A loop glutamate stands out on this face of YoeB, a putative bacterial mRNA interferase, as a charged landmark beside a hydrophobic patch of helix and strand. The binder is an antibody Fv, numbered sequentially along each chain. All structures and binding changes here come from computation, and none has been measured.

Target: MMIETDKESEEYTFEYTKKYASDIVLHKKSGQKKLLDKIASFLEELSQHPITGTGQVEPLKGYSERNVYSRRIDKKHRLIYEVFEDKKRVALLSAYGHYDE

Starting binder: VH: DVQLQESGPSLVKPSQTLSLTCSVTGDSIRNGFWSWIRKFPGNRLEYMGFVFSPTNIFYNPSLKSRISITRDTSKNQYYLDLNSVTTEDTATYYCANYLLQYWGQGTLVTVSA VL: DIVLTQSPATLSVTPGNSVSLSCRASQSVQYNVHWYQQKSHESPRLLIKYTLFTSSGIPSRFSGSGSGTDFTLSINSVETEDFGMYFCQQVQSKHRTFGGGTKLEIK

That glutamate, Glu11, initially forms a salt bridge with light Arg96 and lies against heavy Phe33. Light Phe53 sits among the target's Ile24, Leu36, Ile39, Ala40 and Leu43. The starting binder is the first running best.

## Mutant 1

What does heavy F33N+L99G with light L52W+F53L do to the predicted interaction?

Result: It loosens it greatly, and the mutant cannot be placed reliably. Light Phe53 loses the ring that spans the hydrophobic patch, while light Leu52, against target Ile24, grows much larger. The heavy replacements remove bulk beside target Glu11 and Glu44. Any of these could be responsible.

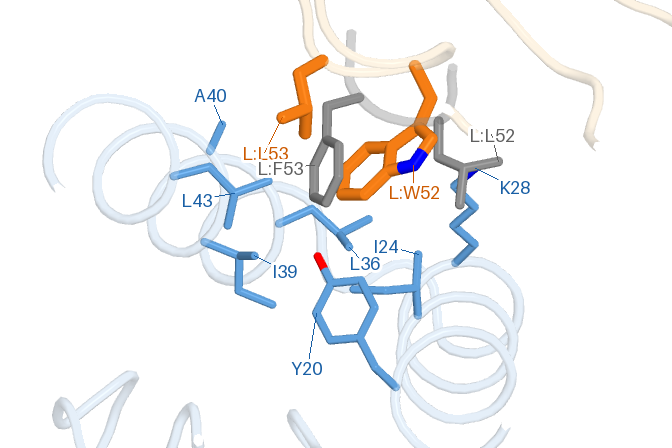
Light F53L+L52W near target Ile24, Lys28, Leu36 and Leu43, with old side chains gray, new ones orange and target residues blue. The close-ups each come from a single predicted structure, whose polar contacts are dashed; only those that persist from model to model count as bonds in the text.

## Mutant 2

After heavy F33W+Y98G, how well is the binder predicted to bind?

Result: Less well than before. Heavy Trp33 still rests against target Glu11, but Gly98 loses the tyrosine's contact with target Gln48. That missing packing is the likelier cause, though the larger ring may contribute.

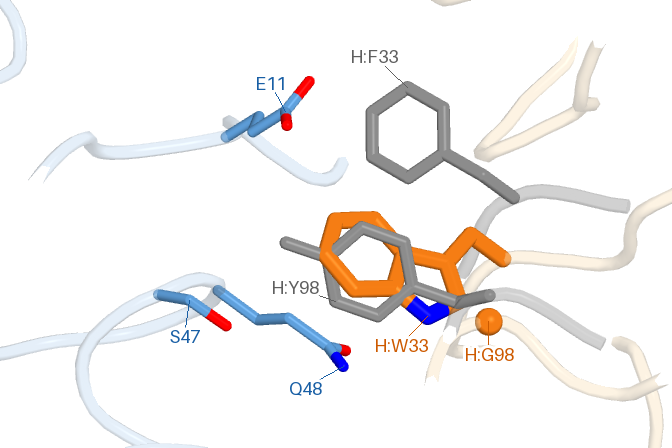
Heavy F33W+Y98G with target Glu11, Ser47 and Gln48.

## Mutant 3

Is light L52Y+T54Y expected to increase affinity?

Result: No, a large decrease is expected, with no dependable binding geometry. The original CDR-L2 residues hydrogen-bond through their backbones to target Lys28 and Lys33. Two added rings may crowd a loop that approaches so closely.

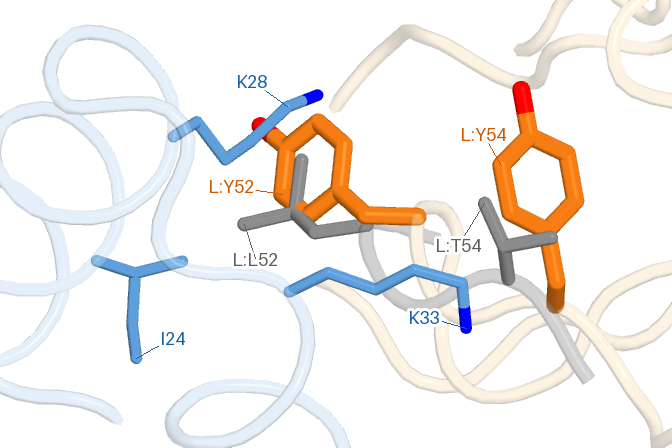
Light L52Y+T54Y with target Ile24, Lys28 and Lys33.

## Mutant 4

Does predicted binding survive heavy F33L+N56S intact?

Result: Yes, and it improves, making this the running best. Heavy Leu33 only grazes target Glu11 and Gln48, while Ser56 brushes Ser9 and Glu10, where asparagine made no lasting contact. Such light touches do not readily explain the gain.

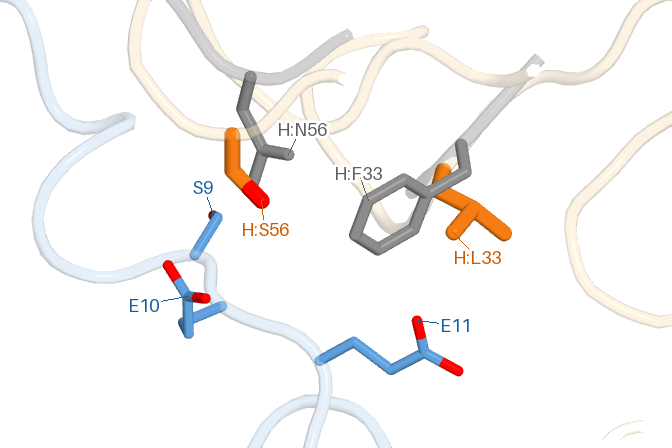
Heavy F33L+N56S with target Ser9, Glu10 and Glu11.

## Mutant 5

Is a colleague right that heavy F52Y with light H95P should bind more poorly than the running best?

Result: No, stronger binding is predicted, and both replacements are carried forward. Heavy Phe52 lay against target Ser9, Glu10, Glu11 and Gln48. Tyrosine instead lies along Lys7 to Ser9 and hydrogen-bonds to the Lys7 and Glu8 backbone, plausibly a good use of its hydroxyl. Heavy Phe50 and Tyr98 also engage Glu11, although light Gly64 loses its bond to Lys28. Light Pro95 makes no steady contact but could help by stiffening its loop.

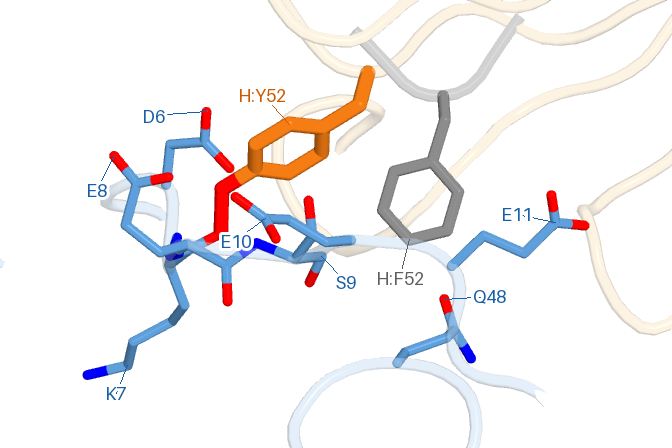
Heavy F52Y beside the target's Asp6 to Glu11 loop and Gln48.

## Mutant 6

How does heavy N31Y+S56E with light N32R+Y50W change the modelled interaction?

Result: It weakens it sharply, leaving the arrangement uncertain. Light Asn32 hydrogen-bonds to target Tyr16 and the Phe14 backbone, and light Tyr50 lies against Phe14 and Leu43, so larger residues may not fit. Heavy Glu56 also brings negative charge near an acidic loop.

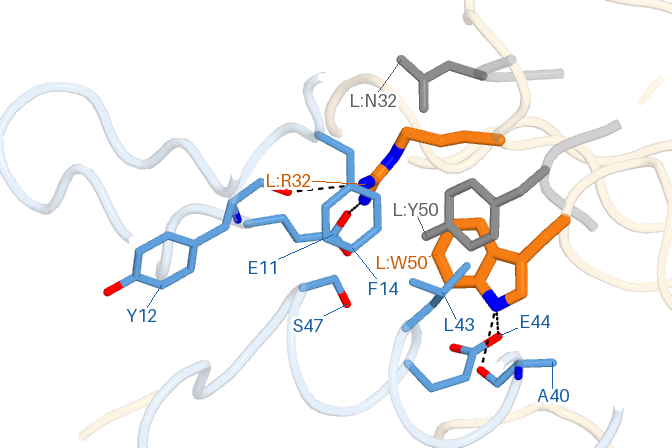
Light Y50W+N32R near target Glu11, Phe14, Leu43 and Glu44.

## Mutant 7

With heavy T55E and light Y31L, how well should the binder bind?

Result: Probably about as well as before, so the running best stays. Light Leu31 keeps the contact with target Tyr16 but loses Ala21, which appears dispensable here. Heavy position 55 has no stable contact in either form.

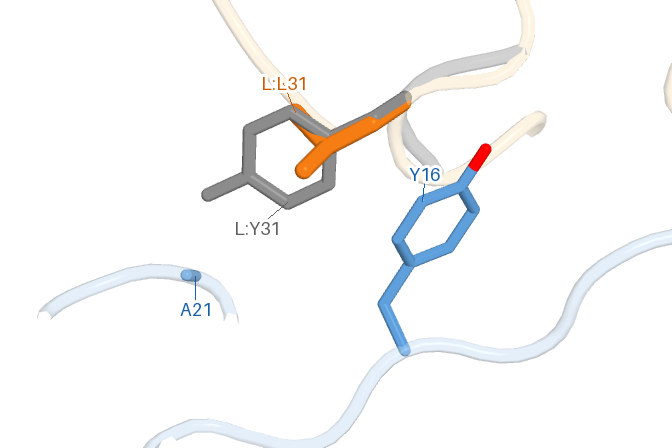
Light Y31L with target Tyr16 and Ala21.

## Mutant 8

Is heavy L99S with light Y50L+L52T+V91Q expected to raise affinity?

Result: No, little change is expected, and the mutant is not kept. Heavy Ser99 exchanges packing against target Glu44 for a hydrogen bond. Light Leu50 still covers Phe14 and Leu43, while light Thr52 gives up Ile24 but adds a hydrogen bond to Lys28. Light Gln91 scarcely reaches the target, and light Gln30 loses its bond to the Tyr16 backbone. Gains and losses may cancel.

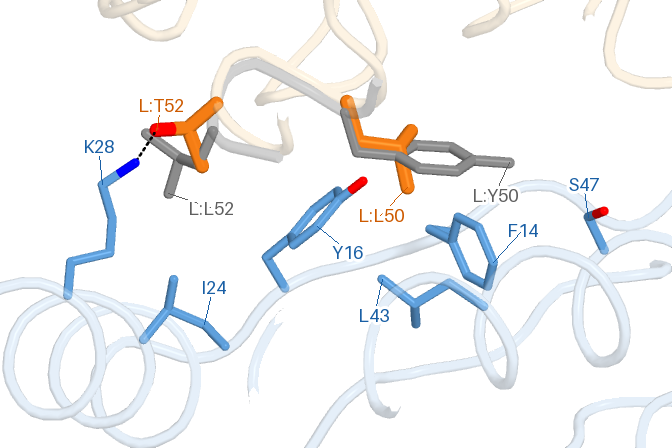
Light Y50L+L52T with target Phe14, Ile24, Lys28 and Leu43.

## Mutant 9

Does modelled binding hold after heavy L33F+Y52F with light V33L+K94R?

Result: Yes, it is about unchanged, and the running best stands. Heavy Phe52 loses the backbone hydrogen bonds, while heavy Phe33 adds contact with target Glu10, perhaps compensating. Light Arg94 preserves lysine's salt bridge to Glu11, and light Leu33 stays off the target. Neither earlier heavy replacement looks indispensable in this setting.

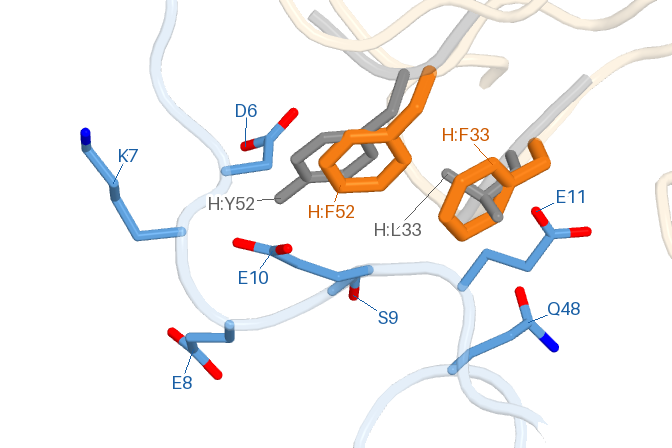
Heavy L33F+Y52F beside target Asp6 to Glu11 and Gln48.

## Mutant 10

A colleague expects heavy S53N+Y98L+Q101S with light K94R to bind more poorly than the running best. Does the prediction agree?

Result: No, it indicates stronger binding, and this becomes the running best. Heavy Leu98 still nestles against target Glu11 and Gln48, without tyrosine's hydrogen bond. Heavy Asn53 grazes Asp6, heavy Ser101 gives up a faint touch on Glu44, and light Arg94 keeps the Glu11 salt bridge. These contacts do not reveal which replacement helps.

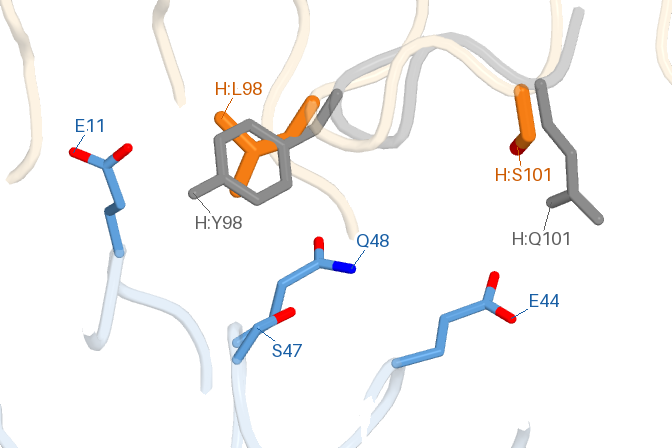
Heavy Y98L+Q101S with target Glu11, Glu44, Ser47 and Gln48.

## Mutant 11

What is the predicted effect of heavy L99F with light Y31I on the interaction?

Result: It becomes much looser. Heavy Phe99 still meets target Glu44, and light Ile31 keeps Tyr16 but loses Ala21. Leucine lost Ala21 without evident harm, so isoleucine's branching or the bulk of Phe99 is more suspect. Light Leu52 also loses its backbone bond to Lys28.

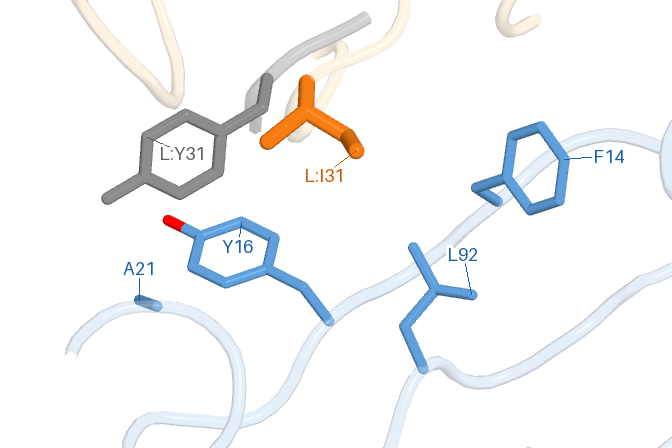
Light Y31I with target Phe14, Tyr16 and Ala21.

## Mutant 12

After heavy N31I+F50I with light N32R+F53Y, how well is the binder likely to bind?

Result: Probably far less well, and its placement is unreliable. Light Tyr53 would push a hydroxyl into the hydrophobic patch, and light Arg32 again displaces a compact hydrogen-bonding residue. Heavy position 50 also loses the ring beside target Glu11. Their effects cannot be separated.

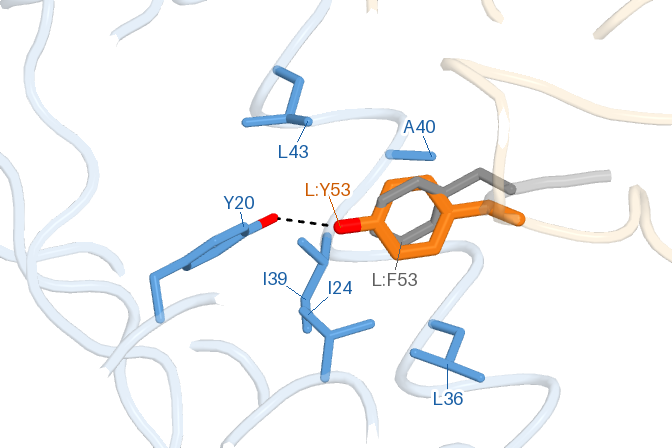
Light F53Y among target Ile24, Leu36, Ile39, Ala40 and Leu43.

## Mutant 13

Should heavy F50G+Y52G with light V91I+R94A increase affinity?

Result: No, a decrease is expected. The glycines remove rings from target Glu11 and Ser9, light Ala94 loses its salt bridge, and light Ile91 no longer brushes Thr13. The binder shifts, taking heavy Leu33 off the loop. New hydrogen bonds from heavy Asn53, Thr55 and Ser56 apparently fail to compensate.

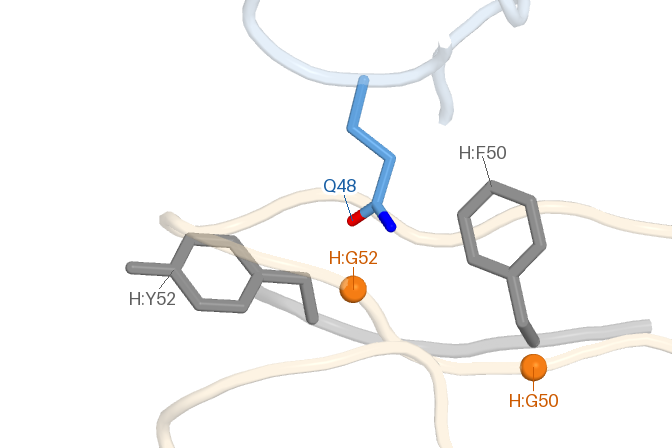
Heavy Y52G+F50G near target Gln48, with the old binder laid onto the new pose.

## Mutant 14

Does predicted binding withstand heavy L33Q+L98S?

Result: No, it weakens greatly. Heavy Gln33 only skims the loop that leucine covered, and Ser98 hydrogen-bonds to target Gln48 but leaves Glu11. The binder moves, and heavy Phe50 and light Arg94 take over Ser9 from heavy Tyr52. Nonpolar bulk seems to suit this spot, probably because even polar target side chains have carbon stems to pack against.

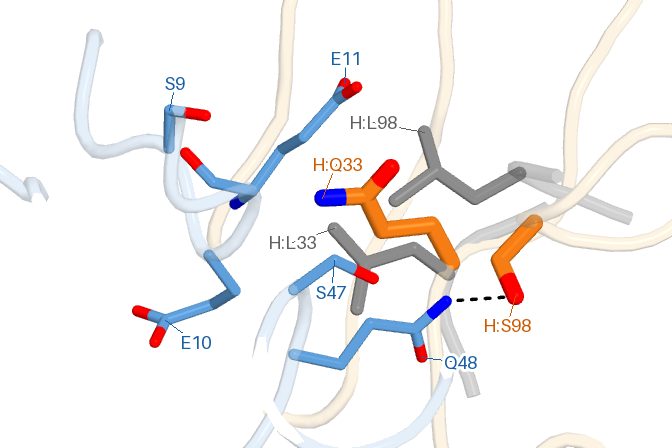
Heavy L33Q+L98S with target Ser9, Glu10, Glu11 and Gln48.

## Mutant 15

Is it true, as a colleague suspects, that light L52K+R96H is predicted to bind more poorly than the running best?

Result: Yes, far more poorly, and no trustworthy complex emerges. Light Lys52 would put positive charge beside target Lys28 and hydrophobic Ile24. Light His96, shorter and mostly neutral, is unlikely to maintain the Glu11 salt bridge. Either could explain the loss.

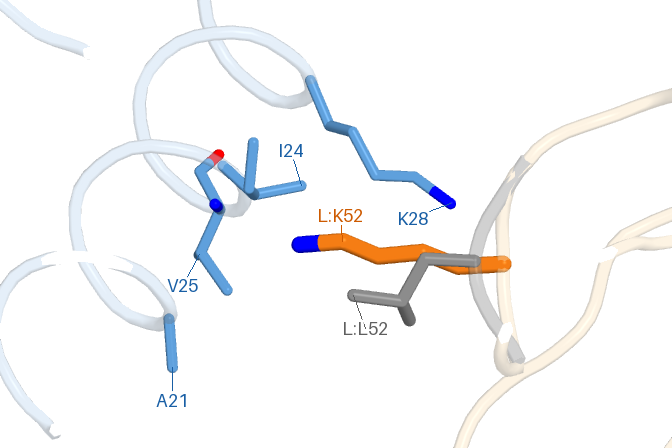
Light L52K near target Ile24 and Lys28, with the mutant laid onto the earlier design's pose.

## Mutant 16

What does heavy L99N with light N32L do to the computed interaction?

Result: It loosens it. Light Leu32 touches target Phe14 and Tyr16 but cannot make asparagine's hydrogen bonds, and light Lys49 loses its salt bridge to Glu44. These losses seem to outweigh new hydrogen bonds, including those from heavy Asn99 to Glu44 and Ser47.

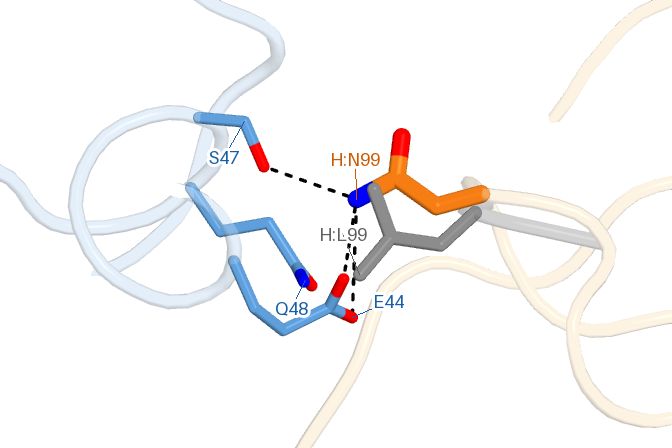
Heavy L99N with target Glu44, Ser47 and Gln48.

## The overall best

Mutant 10 is predicted to bind far better than the start, with a confidently modelled interface. It carries heavy F33L+F52Y+S53N+N56S+Y98L+Q101S and light K94R+H95P.

Final binder: VH: DVQLQESGPSLVKPSQTLSLTCSVTGDSIRNGLWSWIRKFPGNRLEYMGFVYNPTSIFYNPSLKSRISITRDTSKNQYYLDLNSVTTEDTATYYCANLLLSYWGQGTLVTVSA VL: DIVLTQSPATLSVTPGNSVSLSCRASQSVQYNVHWYQQKSHESPRLLIKYTLFTSSGIPSRFSGSGSGTDFTLSINSVETEDFGMYFCQQVQSRPRTFGGGTKLEIK

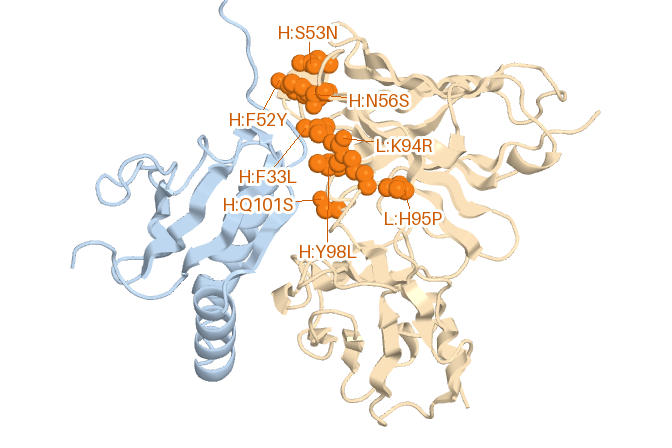
The final complex, with the target pale blue, the binder pale orange and side chains that differ from the start as orange spheres.

## What this target wants

Around the target's Glu11, the predictions favor positive charges at light 94 and 96, rings at heavy 50 and 52, and nonpolar bulk at heavy 33 and 98, both leucine in the best design. On the hydrophobic patch they favor light Phe53, with tyrosine or leucine at light 50 and 31. Light Asn32 and Gln30 supply hydrogen bonds to the Phe14 to Tyr16 strand, while light Lys49 and heavy Leu99 meet Glu44. Light 52 suits a modest, uncharged residue such as leucine or threonine.

The predictions disfavor aromatic or positive side chains at light 52, replacing light Asn32 or Phe53, and trading the packing around Glu11 for glycine or polar residues. Every mutant combines replacements, so these single-position preferences remain inferences.